# Side-chain changes in a minibinder against a Bacillaceae peptidase-domain protein

This site asks a binder to cover nonpolar surface while accommodating the charged side chains and backbone groups around it, across helices, strands and loops. The target is a peptidase S24/S26A/S26B/S26C domain-containing protein from Bacillaceae, and the binder has 64 residues, arranged as two helices and a C-terminal tail. Every structure here, and every gain, loss or neutral effect, is computed rather than measured.

Target sequence: MLFDQETIRFLKVAIEKDGYLELPAHGNSMFPLIQRGDVCIFVPCSPGSLVKGDIVLFNTGEGQLIAHRFIRKEANLYIFKGDTNLGYDLPATPEQIIGKLSSIKKERHDISMQNSSARLWGNLIMALPVLSGILRKYLNWKTHYAEMWSTLWRKLNSL

Starting binder: SEEIMRIFEAIREDIRGLIKVALDLYDAGAPDSEDDAAFKEFKDAFFNLHLLMVKYGPDEKYGV

A model of the two together, with the target as the first chain:
Amino acid sequence: MLFDQETIRFLKVAIEKDGYLELPAHGNSMFPLIQRGDVCIFVPCSPGSLVKGDIVLFNTGEGQLIAHRFIRKEANLYIFKGDTNLGYDLPATPEQIIGKLSSIKKERHDISMQNSSARLWGNLIMALPVLSGILRKYLNWKTHYAEMWSTLWRKLNSL
Amino acid sequence: SEEIMRIFEAIREDIRGLIKVALDLYDAGAPDSEDDAAFKEFKDAFFNLHLLMVKYGPDEKYGV
């Protein structure tokens, strides 16, 4: 879903005013740390304060909202990557950065981004590109089976 | 489905309306109680839009 620049600008104002923003996750690019239906809690951040492995909410030049892992700064541009993606995102300007992930609300518990297991996962997924590929293949296969089953179920119920 | 898409578009229009109200109050220097209420309504609408994307949207390789 794409948002206009006025909406994205206002989102930055809202997160600064309240000190946090809660959003349910609907993508799979940060699987398994962030799963569909988890509630992400973002806080304001200075782009200059970002540390490798931080998960950052930013907007694309087209207005899509993405929460991906910060890899490095190159000149005045910020490089992000989804945990299940093989490639990096298009470089982002400081103005595209909206906030930093502080914690994840799951059904039975919450995960702070300061948690050692969450940090260990971040180090592991950044160090092993093959793991991102395995996870992406699993997710693509799972989606394929879900689509096949959904199609079959609709056909059976139309008889 | 067409019904779900209509619901998404209606919520997006409501969010645009909430932004207008909130910006007008913010720029006018409105009292914190009115300003807080407008920002809360926006955040609630924005949260609910994303919740609907969880329930009815496709799996995406991107997005929160």

Each variant is made from the best design so far, called the parent, and compared with it.

## Tyr62 to Asn and Val64 to Ile

Both changes lie in the binder's tail. Tyr62 rests against target Ile66 and His68, while Val64 sits among target Leu23, Phe42, Leu57, Ile66 and Ala67.

The variant is expected to be a stronger binder and becomes the parent. Asn62 keeps the same neighbours and adds a hydrogen bond to target Asn85. Ile64 reaches target Ala25, Cys40 and Leu65 and pairs with the Leu65 backbone. Fuller nonpolar packing, the new hydrogen bonds or both may be responsible.

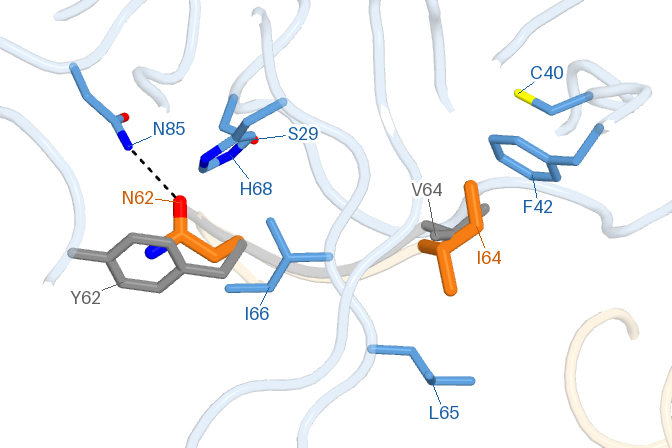
Tyr62 to Asn and Val64 to Ile, with old side chains gray, new ones orange, and target residues including Cys40, Leu65 and Asn85 blue. Each close-up shows one of several predicted models, with close polar atoms joined by dashes; only those that persist from model to model count as bonds in the text.

## Arg12 to Tyr

On the binder's first helix, Arg12 touches target Met1 and hydrogen-bonds to the Leu2 backbone. Tyrosine here is predicted to be beneficial and is carried forward.

Tyr12 lies against target Met1, Phe3 and Thr7 and hydrogen-bonds to Asp4 and Thr7. A ring tipped with a hydroxyl probably suits this patch because it serves both the nonpolar and the polar groups.

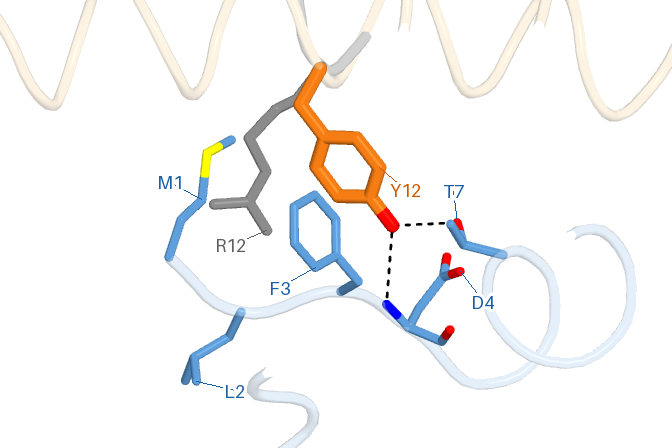
Arg12 to Tyr beside target Met1, Leu2, Phe3, Asp4 and Thr7.

## Glu9 to Leu and Tyr12 to Phe

Binder Glu9 only grazes target Met1, whereas Tyr12, a turn along the helix, makes the contacts just described. With leucine and phenylalanine in their places, the design is expected to be a much weaker binder, and the parent stays.

Neither new residue holds a steady target contact, and binder Phe8 loses target Met1. The missing hydroxyl may have anchored the ring, although an effect of Leu9 cannot be excluded.

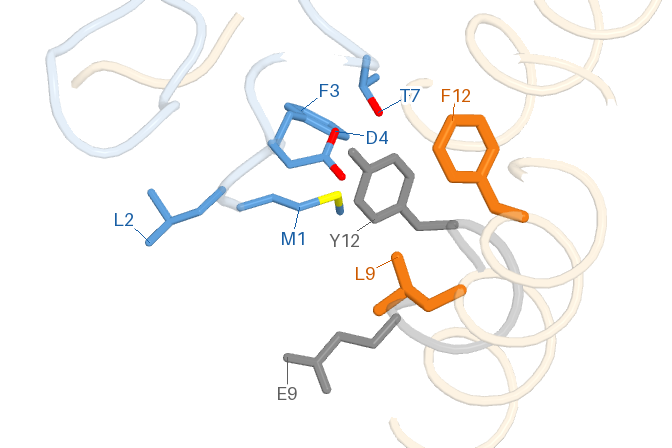
Glu9 to Leu and Tyr12 to Phe near target Met1, Phe3, Asp4 and Thr7.

## Ile19 to Val and Leu23 to Pro

These first-helix residues both meet target Glu6 and Phe10, and Ile19 also meets Thr7. The pair of changes is predicted to be deleterious and is dropped.

Val19 keeps the same partners, but Pro23 has no lasting contact. Farther along, binder Tyr26 and Asp27 lose target Val13 and Arg9, respectively. Proline lacks a backbone NH and plausibly distorts the helix, though the smaller valine may also contribute.

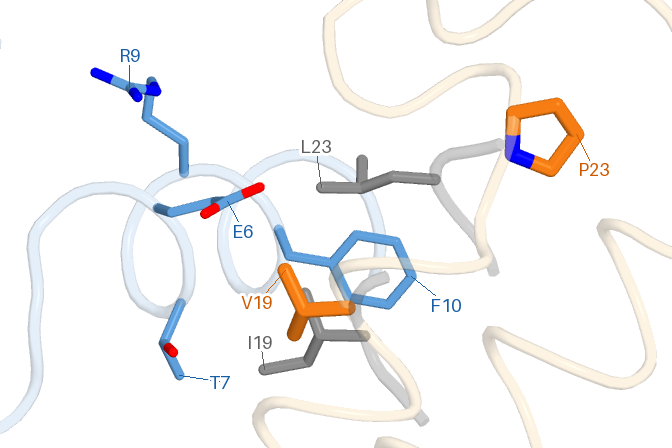
Ile19 to Val and Leu23 to Pro facing target Glu6, Thr7, Arg9 and Phe10.

## Phe42 to Tyr and Ile64 to Gln

Binder Phe42, on the second helix, touches target Phe10, and Ile64 occupies a nonpolar pocket among the target's strands. Making both more polar is predicted to be strongly deleterious, so neither change is kept.

The variant cannot be placed reliably on the target, leaving no contacts to interpret. Burying a glutamine amide without partners could be costly, as could adding bulk at binder position 42.

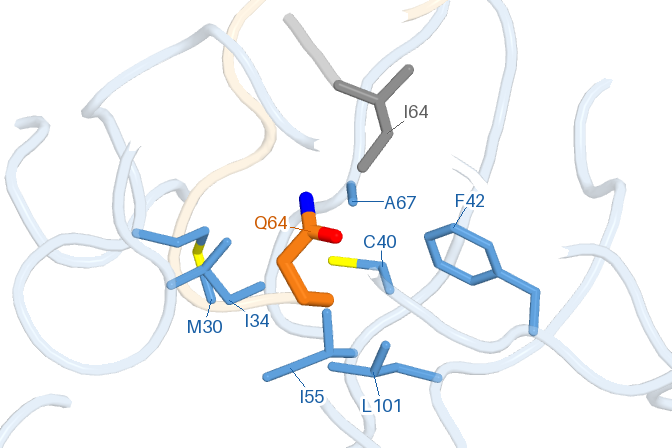
Ile64 to Gln, with the variant overlaid on the parent's pose, among target residues including Cys40, Phe42 and Ala67.

## Phe46 to Met

From the second helix, Phe46 reaches target Phe3, Thr7, Leu11, Leu23 and Leu65. The methionine variant is expected to be a weaker binder and is set aside.

Met46 retains only target Phe3, and binder Phe47 and Ile64 also lose target Leu23. A slim, flexible chain apparently cannot fill this hollow as the broad ring does.

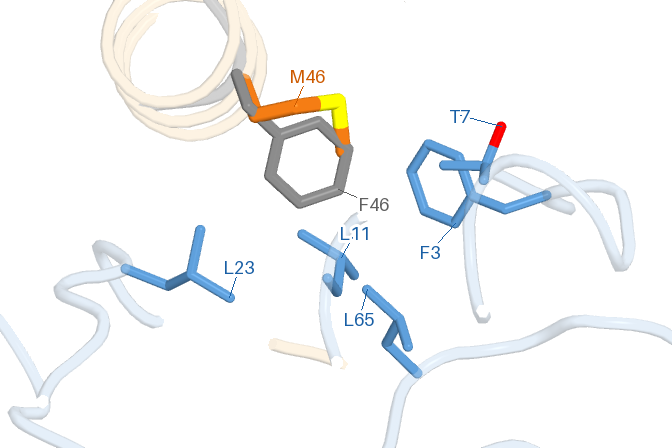
Phe46 to Met among target Phe3, Thr7, Leu11, Leu23 and Leu65.

## Phe8 to Ile

Phe8, early in the first helix, leans on target Met1. Isoleucine is predicted to be neutral, and the parent keeps phenylalanine. Ile8 meets the same methionine, suggesting that this contact does not need an aromatic ring.

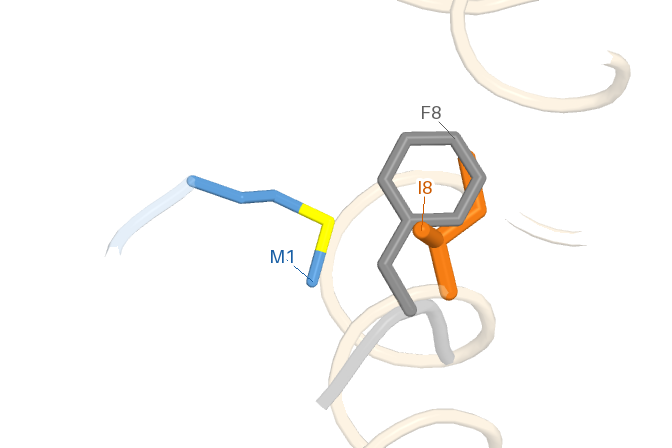
Phe8 to Ile next to target Met1.

## Phe39 to Asp

Phe39 on the second helix covers target Phe10, Val13, Ala14 and Lys17. With aspartate there, a much weaker binder is expected, and the parent stands.

Asp39 forms a salt bridge with target Lys17 but gives up the ring's packing. Binder Phe8 and Tyr12 also lose contacts near the target's N-terminus. The ion pair probably cannot repay the loss of so much nonpolar contact.

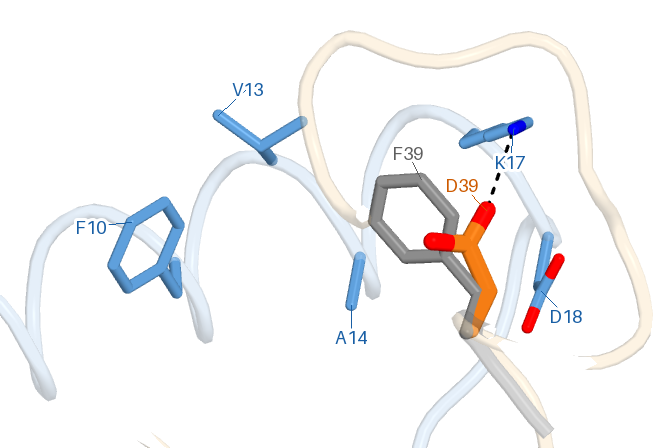
Phe39 to Asp against target Phe10, Val13, Ala14, Lys17 and Asp18.

## Leu51 to Met and Val54 to Asp

Late in the second helix, Leu51 touches target Pro24. Val54 touches target His26 and Gly37, and its backbone hydrogen-bonds to Arg36. Together the changes are predicted to be strongly deleterious and are discarded.

Met51 still meets Pro24. Asp54 gains a salt bridge to target Arg36 but leaves Gly37, and the backbones of binder Met53 and Gly57 lose their bonds to that arginine. The carboxylate may draw Arg36 away from those partners, although Met51 could share the blame.

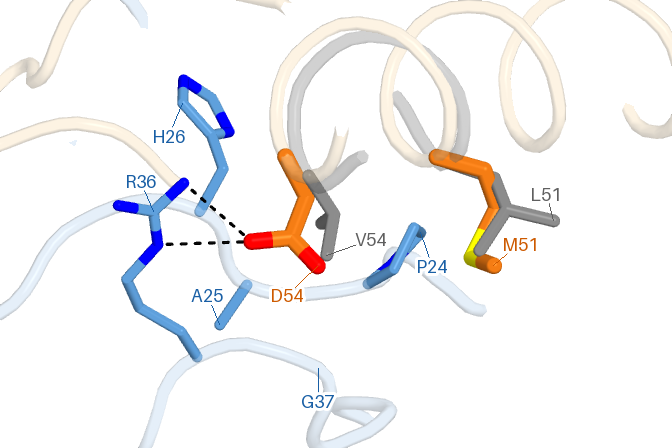
Leu51 to Met and Val54 to Asp near target Pro24, His26, Arg36 and Gly37.

## Val54 to Ser

Binder Val54, beside target His26 and Gly37, now changes alone. The predicted effect is neutral, and valine stays.

Ser54 loses Gly37 but preserves the His26 contact and the backbone bond to Arg36. Simply losing valine therefore seems unlikely to explain the previous result.

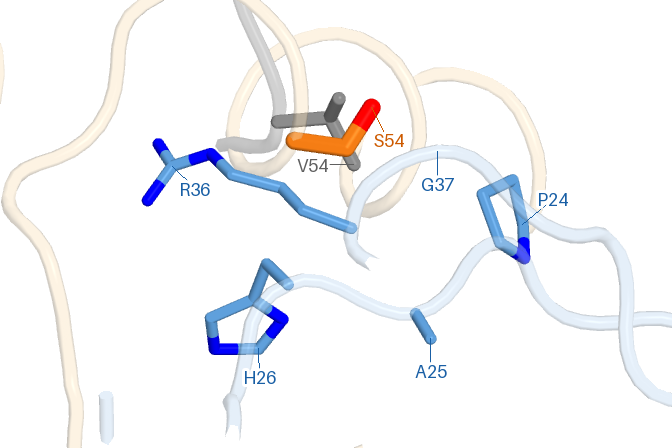
Val54 to Ser beside target His26, Arg36 and Gly37.

## Phe42 to Ala

In the parent, binder Phe42 has steady contact only with target Phe10. Cutting it back to alanine is predicted to be beneficial, and this variant becomes the parent.

Ala42 still touches Phe10 and no other contact changes, so the contacts do not explain the gain. Relief of crowding and alanine's preference for helices are both possible reasons.

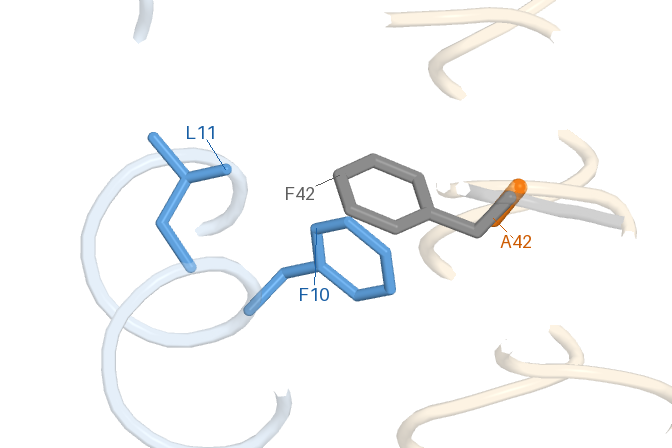
Binder Phe42 to Ala near target Phe10 and Leu11.

## Glu9 to Gln and Met53 to Ile

Binder Glu9 lies at the fringe of target Met1. Met53, on the second helix, touches target Met1 and His26 and bonds to Arg36 through its backbone. The variant is expected to bind about as well as the parent and is not adopted.

Both replacements reproduce the old contacts, which suggests some freedom in side-chain choice here.

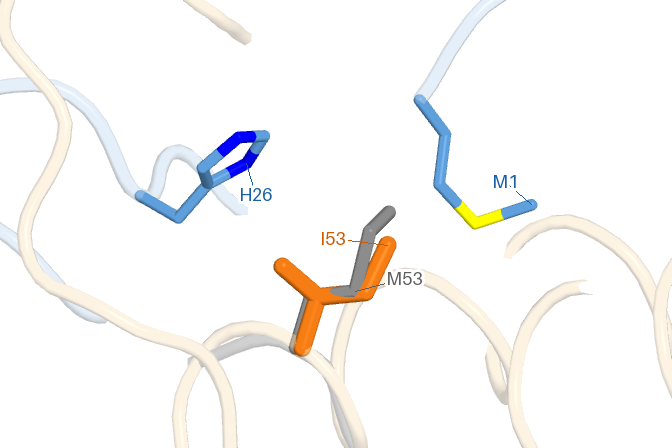
Met53 to Ile with target Met1 and His26.

## Lys43 to Leu

Lys43 on the second helix lies along target Phe10 and Ala14 and forms a salt bridge with Asp18. Leucine is predicted to be neutral, leaving the parent unchanged.

Leu43 keeps the nonpolar contacts without the charge. The salt bridge may add little, or leucine's packing may offset its loss.

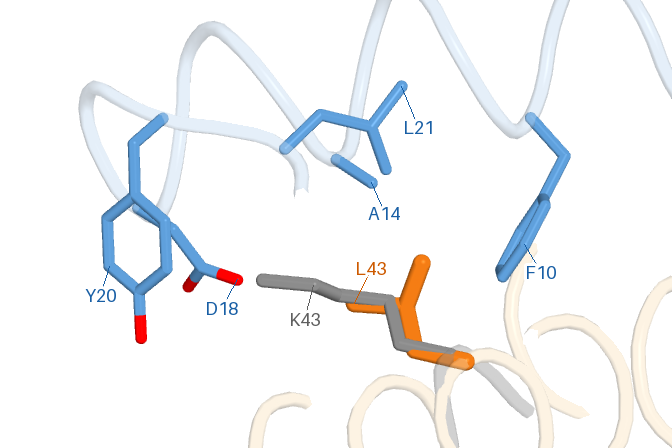
Lys43 to Leu near target Phe10, Ala14 and Asp18.

## Ala22 to Leu and Asp27 to Gln

On the first helix, Ala22 sits against target Phe10 and Asp27 pairs with target Arg9. This variant is expected to be a weaker binder and goes no further.

Despite its size, Leu22 only skims Phe10, while Gln27 touches Arg9 without a salt bridge. A poorer fit, the lost charge pair or both could account for the decline.

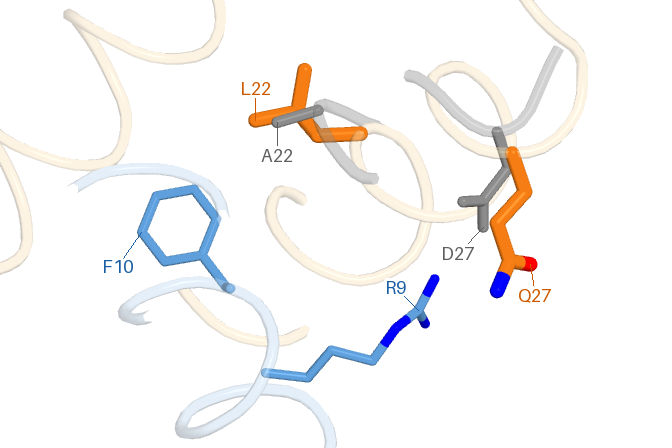
Ala22 to Leu and Asp27 to Gln facing target Arg9 and Phe10.

## Ile19 to Val and Ala42 to Leu

Binder Ile19 and Ala42 meet target Phe10 from different helices, with Ile19 also reaching Glu6 and Thr7. The combination is predicted to be deleterious and is not retained.

Both new residues touch Phe10, but Val19 loses Thr7. Binder Ala22 and Lys43 lose Phe10, and Phe46 loses target Leu23. Bulk at position 42 may disturb nearby packing, consistent with alanine outranking phenylalanine, but the effect of Val19 is not separated from it.

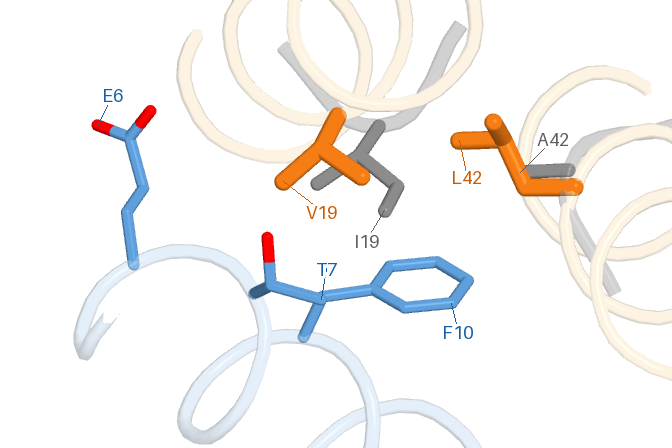
Ile19 to Val and Ala42 to Leu around target Glu6, Thr7 and Phe10.

## Arg16 to Lys

Arg16 on the first helix forms a salt bridge with target Asp4. Lysine is expected to make the binder neither stronger nor weaker, so arginine remains.

Lys16 makes only glancing contact with target Asp4 and Glu6. The bridge may be worth little, or a nearby positive charge may suffice.

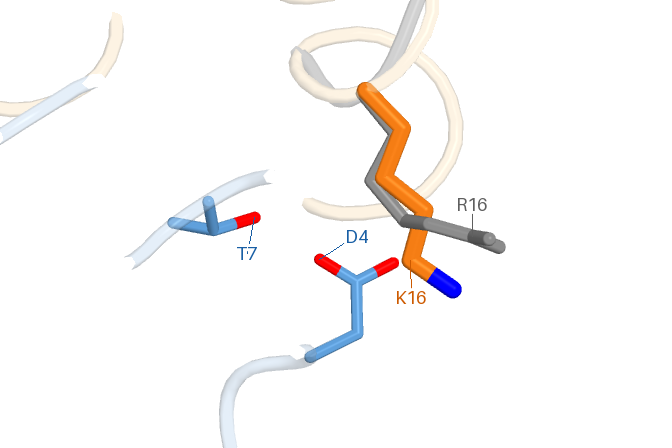
Arg16 to Lys near target Asp4 and Thr7.

## Val54 to Met

Binder Val54, against target His26 and Gly37, gives way to a longer nonpolar chain. This change is predicted to be neutral and is not carried forward.

Met54 keeps Gly37 and the backbone bond to Arg36 but loses His26. As with serine, the position seems to tolerate an uncharged replacement while the surrounding backbone bonds to Arg36 survive.

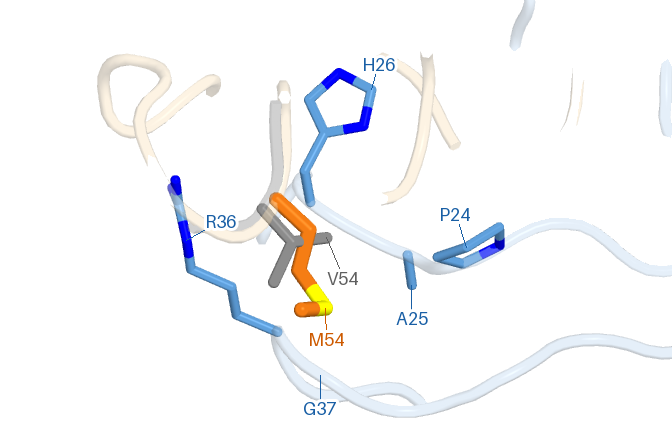
Val54 to Met beside target His26, Arg36 and Gly37.

## The resulting design

The best design of the series carries Arg12 to Tyr, Phe42 to Ala, Tyr62 to Asn and Val64 to Ile. It is expected to be a much stronger binder than the start, and its interface is modelled with confidence.

Final binder: SEEIMRIFEAIYEDIRGLIKVALDLYDAGAPDSEDDAAFKEAKDAFFNLHLLMVKYGPDEKNGI

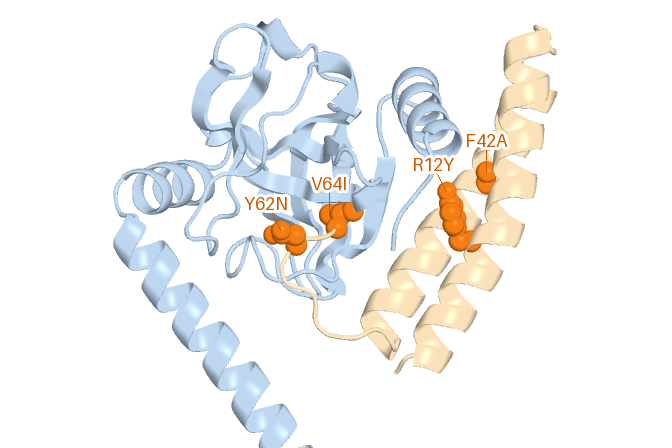
The final complex, with the target pale blue, the binder pale orange and side chains that differ from the start as orange spheres.

## What this target wants from a binder

The predictions favor aromatic anchors on the binder's helices: Phe39 over the target helix bearing Phe10, Phe46 in the hollow between target Phe3 and Leu65, and Tyr12 with its hydroxyl near target Asp4 and Thr7. Binder position 42 fares best with a small alanine. In the tail, they favor polar Asn62 together with nonpolar Ile64 in the strand pocket, a pair judged only jointly.

Binder positions 8, 16, 43 and 53 tolerate the replacements tried, and position 54 accepts serine or methionine. The predictions argue directly against aspartate at 39 and methionine at 46. Paired changes also suggest avoiding proline at 23, aspartate at 54, a polar side chain at 64, loss of the Tyr12 hydroxyl, and bulk at 22 combined with loss of the charge at 27. In these models, a new salt bridge does not make up for lost nonpolar packing or backbone hydrogen bonds.